# Reading a minibinder interface on an ACT domain

An exposed β-sheet poses a chemical problem: its greasy, polar and charged side chains lie close together, so a binder must cover nonpolar surface without leaving buried polar groups unpartnered. Here the sheet belongs to an ACT domain-containing protein from Anaerosphaera, and the binder is a helical protein of 85 residues. Nothing has been tested at the bench: all structures and effects on binding are model predictions.

Target sequence: MVKQLTVFIENKPGSLHKVTEILGKNNINTVTFSLADTTDFGLLRMIVSDPERARECLKGELISTHLNDVIVVQTDRTSESMFKLVSACKDYNIQYMYVWSSRGEATGVVLKVTEGEEAEKLLKDLGFKVLNEKEAYLL

Starting binder: MSLAEVLEELSRYVYSGSGGKVPPRDAESVVEAGLRAYEELSGDDRLMVADHVEVIVLKIEKDYGVKLDEEVKERYLEKIREAVQ

Each variant adds mutations to the reference, the best binder so far, beginning with the starting sequence.

## 1. What does M48S+E54D do?

Predicted binding is greatly reduced, and the pose shifts. Binder M48, in helix 3, lies across target T6, V7, F8, S64, T65 and H66, whereas the small serine reaches only F8 and H66. Binder D54 keeps the salt bridge to target K59 but loses the packing against it. Uncovering the sheet is the likelier cost.

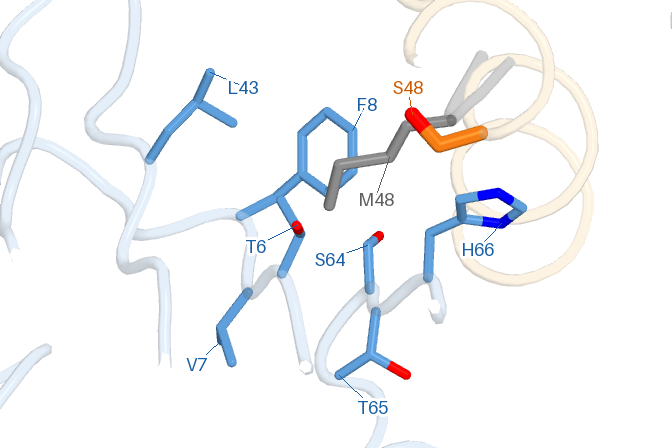
M48S near target T6, F8 and H66, with the old side chain gray, the new one orange and target residues blue. Each close-up shows one of several predicted models, with close polar atoms joined by dashes; the discussion ignores those that don't recur across predictions.

## 2. How does E40H+S42E+M48F fare?

Predicted binding improves, making this the reference. In helix 2, binder H40 still rests on target T38 and F41, giving up a hydrogen bond to T38 but removing a negative charge beside target D40. Binder loop residue E42 gains a backbone hydrogen bond with target Q95. Binder F48 covers much the same patch as methionine, trading target V7 for L43. Charge relief and aromatic packing could both contribute.

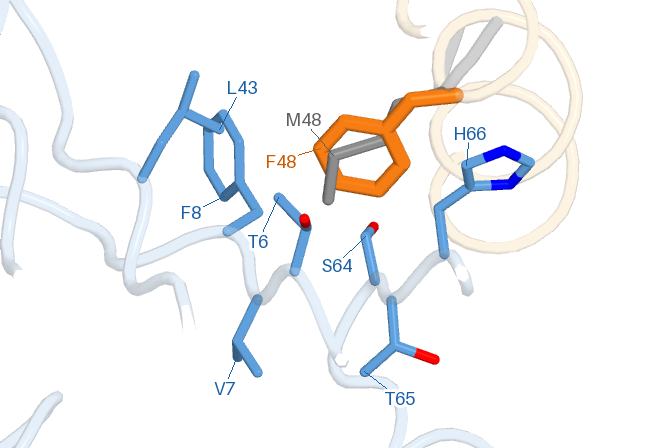
M48F among target T6, F8, L43 and H66.

## 3. What happens with D44E+D45N+H52A?

Predicted binding is sharply reduced, with no reliable placement of the binder. In the reference, binder D44 and D45 both pair with target K112, D45 hydrogen-bonds to target N68 and Y96, and binder H52 meets target F8 and S64. Lengthening one acid, neutralizing the other and removing the histidine ring may disturb too much of helix 3 at once.

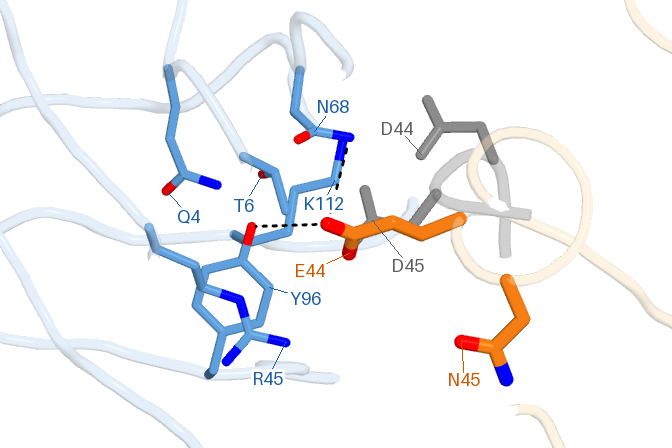
D44E and D45N near target R45, N68, Y96 and K112.

## 4. What comes of D45E+R46A?

This variant improves predicted binding and becomes the reference. Binder E45 switches its salt bridge from target K112 to target R45, keeps the hydrogen bond to target Y96, and packs against Y96 and N68. Binder position 46 has no lasting contact either way. Glutamate's extra reach is a plausible cause, though removing a nearby positive charge may also help.

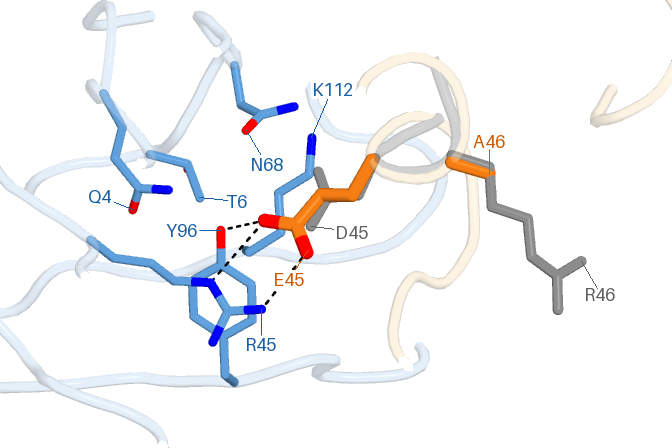
D45E and R46A with target R45, N68, Y96 and K112.

## 5. How does R36V+H52Q compare?

A large reduction in predicted binding follows. Binder V36 still touches target D40 and adds target F41, but offers no positive charge, and binder E39 now sits close to that acid. Binder Q52 preserves the hydrogen bond to target S64 but no longer packs against it, and binder V55 loses target I63. Poorer charge balance and looser packing are both possible causes.

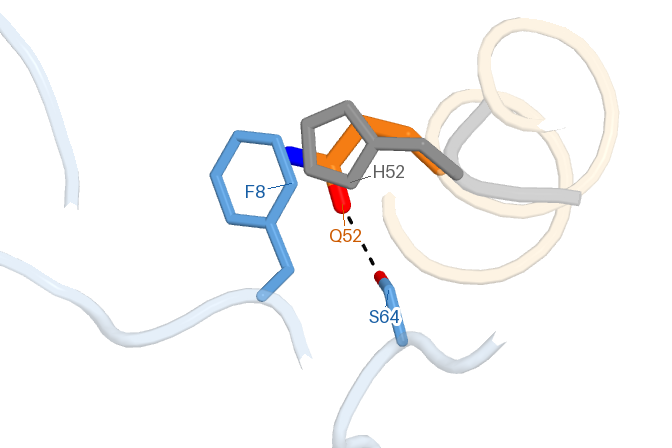
H52Q beside target F8 and S64.

## 6. What is the effect of L41K+E45P+K62E?

Predicted binding is much reduced. Binder K41 loses leucine's contact with target L43, while binder P45 abandons target R45, N68 and Y96; proline may also strain the helix. Binder E62 settles against target L62, and binder E42 picks up target T6, R45 and Y96, but these gains apparently cannot compensate.

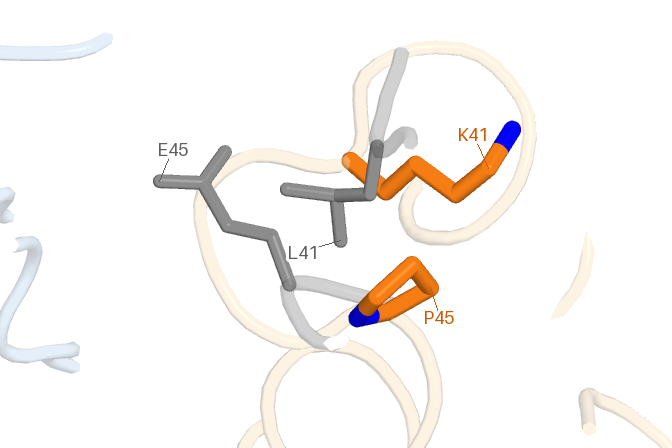
E45P and L41K, with the old binder overlaid on the new pose and no target residue near enough to draw.

## 7. What does E45N+F48E+V55N do?

Predicted binding is heavily reduced, and the model cannot dock the binder with confidence. The mutations remove the charge that pairs with target R45, put an acid where phenylalanine covered target F8, and replace the valine against target L62, I63 and S64 with an amide. Burying such polar groups is probably costly.

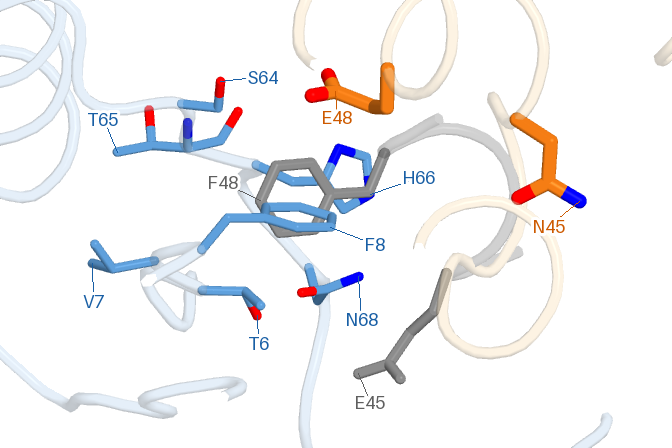
F48E and E45N near target T6, F8, H66 and N68.

## 8. How does A37S+G43S fare?

The reduction in predicted binding is large. Before and after, binder position 37 only grazes target F41, and position 43 only grazes target Q95. Binder E45 loses its packing on target N68, but the contacts hardly explain so big an effect. The binder's loop may need glycine's flexibility.

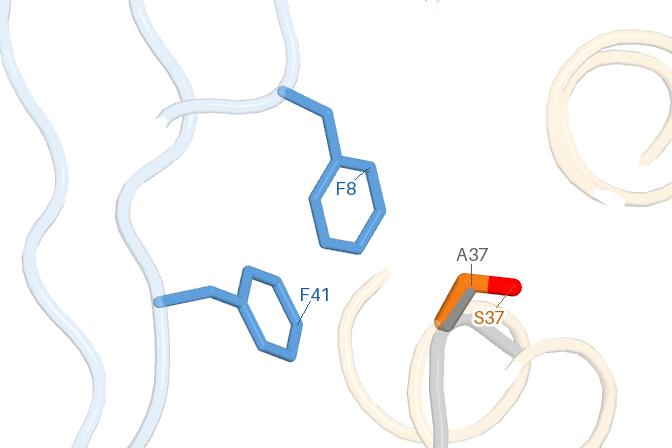
A37S beside target F8 and F41.

## 9. What happens with L41F+K59M?

Predicted binding is reduced. The binder's new F41 touches target L43 as leucine did, and binder M59 touches target L62 as lysine did. Binder F48 loses target L43, while binder E45 gains packing on target K112. These small exchanges leave the cause unclear.

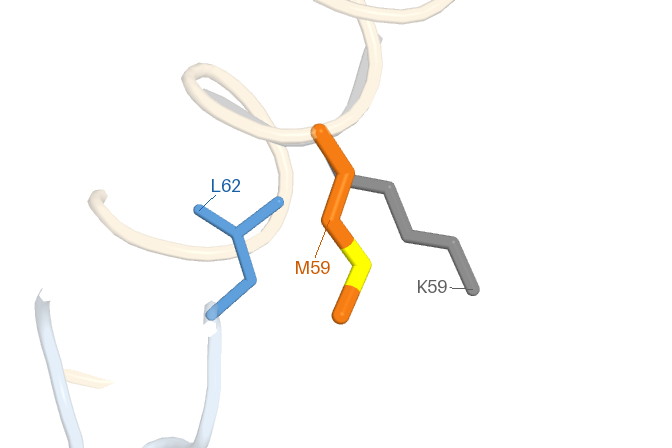
K59M next to target L62.

## 10. What comes of S16E+A37L?

Predicted binding is improved, and both mutations join the reference. Where alanine only brushed target F41, binder L37 packs against target F8 and F41, although binder L41 and F48 ease away from target L43. Binder position 16, in helix 1, makes no steady contact in either form. Covering the aromatic rings is the likelier source of the gain.

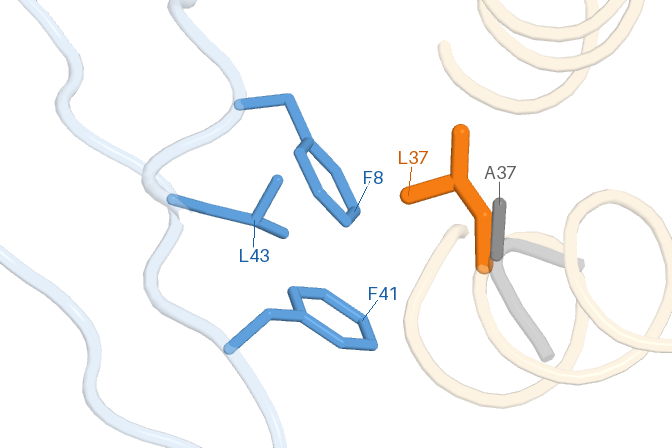
A37L with target F8, F41 and L43.

## 11. How does L41Q+F48E compare?

Predicted binding is strongly reduced, and no trustworthy pose emerges. Binder L41 had only light contact with target L43 and R45, whereas binder F48 spanned target T6, F8 and S64 through H66. A carboxylate on that patch would shed water without a clear charge partner, which probably matters more.

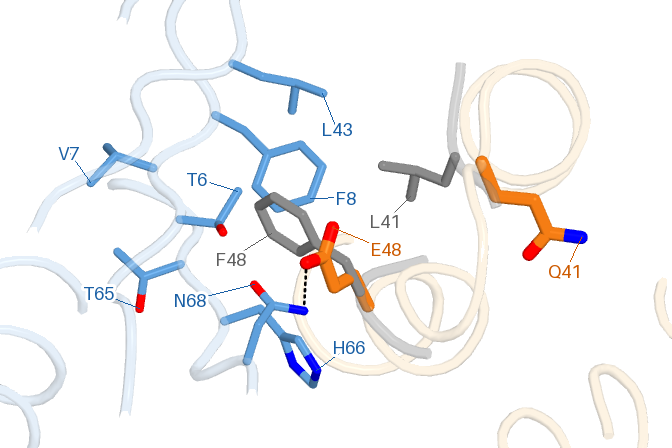
F48E and L41Q near target T6, F8, L43 and H66.

## 12. What is the effect of A4R+S11A+E28D?

Predicted binding is essentially unchanged, so the reference stays. None of these binder positions, in helices 1 and 2, steadily touches the target before or after, which likely explains the tolerance.

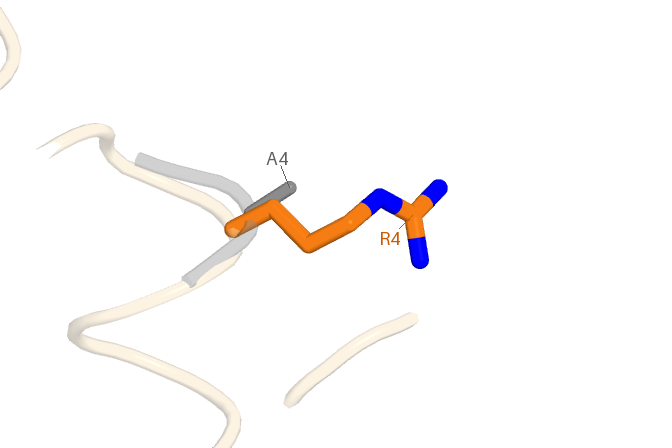
A4R, with no target residue near enough to draw.

## 13. What does E42Y+E45V do?

This pair greatly reduces predicted binding. Binder E42 only skimmed target Q95, and tyrosine finds no stable partner. Binder V45, short and uncharged, loses both the salt bridge to target R45 and the hydrogen bond to target Y96.

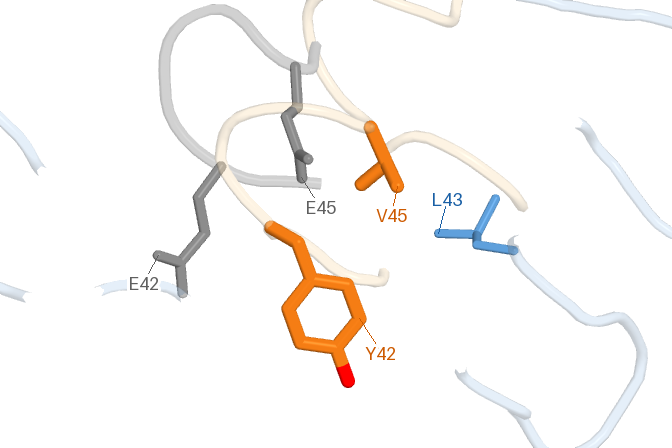
E45V and E42Y with target L43, the old binder overlaid on the new pose.

## 14. How does D51E+Y76H fare?

With predicted binding about unchanged, neither mutation is kept. Binder E51 retains aspartate's hydrogen bond to target H66 and adds packing there, while binder R36 loses its packing on target D40. Binder position 76, in helix 4, stays out of contact. Either acid seems adequate at 51.

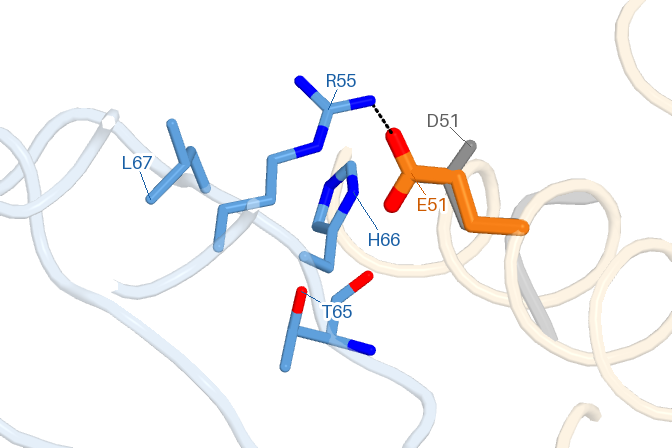
D51E near target T65, H66 and L67.

## 15. What happens with E42D+E45V?

Predicted binding is steeply reduced. Binder D42 loses the faint contact with target Q95, and binder V45 merely brushes target N68, releasing target R45 and Y96. Binder R36 also exchanges its salt bridge to target D40 for a backbone hydrogen bond. Valine accompanies a large loss with either tyrosine or aspartate at 42, pointing toward the missing E45.

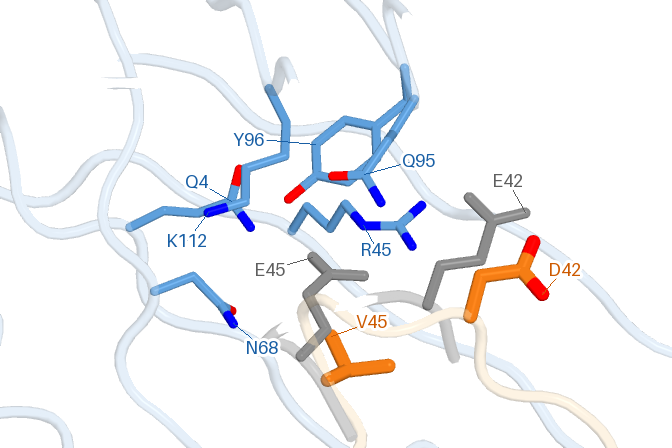
E45V and E42D near target R45, N68, Q95 and Y96.

## 16. What comes of H40S+E45Y+F48H?

Predicted binding is far reduced. Binder S40 keeps target F41 but loses T38. Binder Y45 packs on target Y96 without glutamate's salt bridge or hydrogen bond. Binder H48 gains a hydrogen bond to target N68 but loses target S64 and T65. A ring alone seems insufficient at 45 or 48, though the effects cannot be separated.

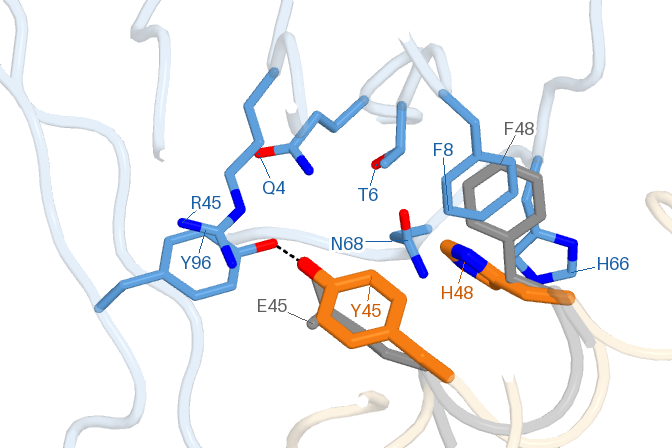
F48H and E45Y near target F8, R45, H66, N68 and Y96.

## 17. How does L37F+F48Q compare?

The result is a large reduction in predicted binding. Binder F37 keeps target F8 and F41 and adds L43, but binder Q48 holds only target T6 and H66, losing F8, S64 and T65. Extra coverage from helix 2 apparently cannot replace a nonpolar side chain at 48.

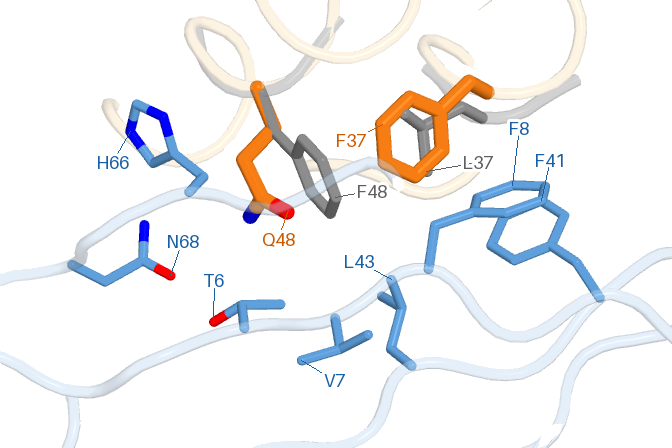
F48Q and L37F among target T6, F8, F41, L43 and H66.

## 18. What is the effect of R36L+F48R?

Predicted binding is greatly reduced, and the binder docks differently. Binder L36 lies on target F8, F41 and L43 in place of arginine's salt bridge to target D40. Binder R48 has no steady contact, suggesting that the patch under phenylalanine suits a positive charge no better than a negative one.

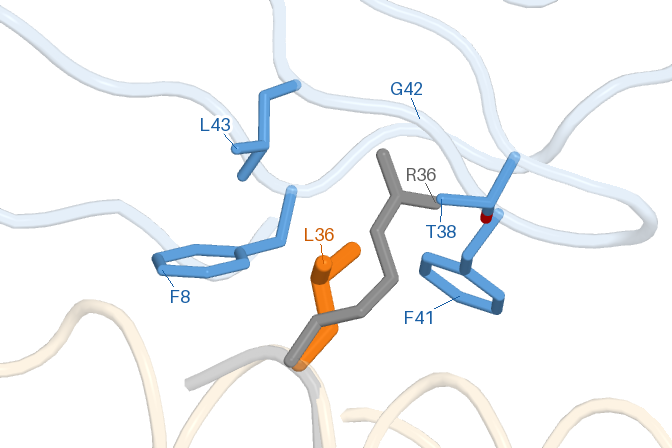
R36L near target F8, F41 and L43, with the old binder overlaid on the new pose.

## What does this target want from a binder?

The best design is variant 10, carrying S16E+A37L+E40H+S42E+D45E+R46A+M48F. Its predicted binding is greatly improved over the start, and its interface is modelled with confidence.

Final binder: MSLAEVLEELSRYVYEGSGGKVPPRDAESVVEAGLRLYEHLEGDEALFVADHVEVIVLKIEKDYGVKLDEEVKERYLEKIREAVQ

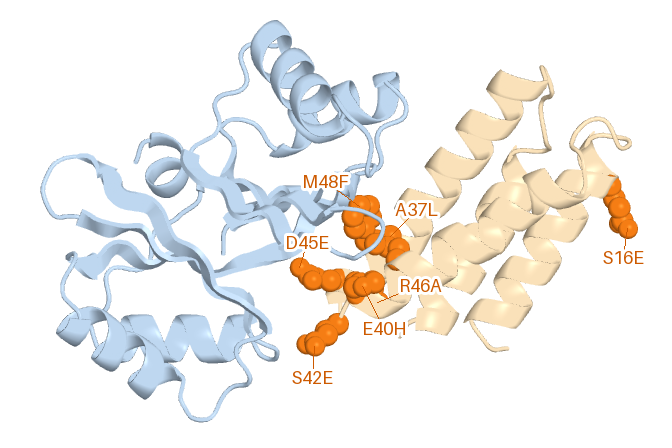
The final complex, with the target pale blue, the binder pale orange and side chains that differ from the start as orange spheres.

The predictions favor a nonpolar center: phenylalanine at binder 48 over target T6, F8 and S64 through H66, with leucine at binder 37 against target F8 and F41. Binder H40 covers target T38 and F41, binder H52 meets target F8 and S64, and binder V55 and L58 cover the loop around target L62.

Around this center, they favor matched polar partners, especially binder E45 with target R45 and Y96. Binder R36 pairs with target D40, binder D44 with target K112, binder E54 with target K59, and binder K59 with target E10. Either acid at binder 51 can hydrogen-bond to target H66.

The predictions disfavor polar or charged residues at binder 48 and loss of the acid at 45, and they suggest caution with R36, H52 and the small A37S+G43S change. Every variant combines mutations, so these individual preferences remain inferences.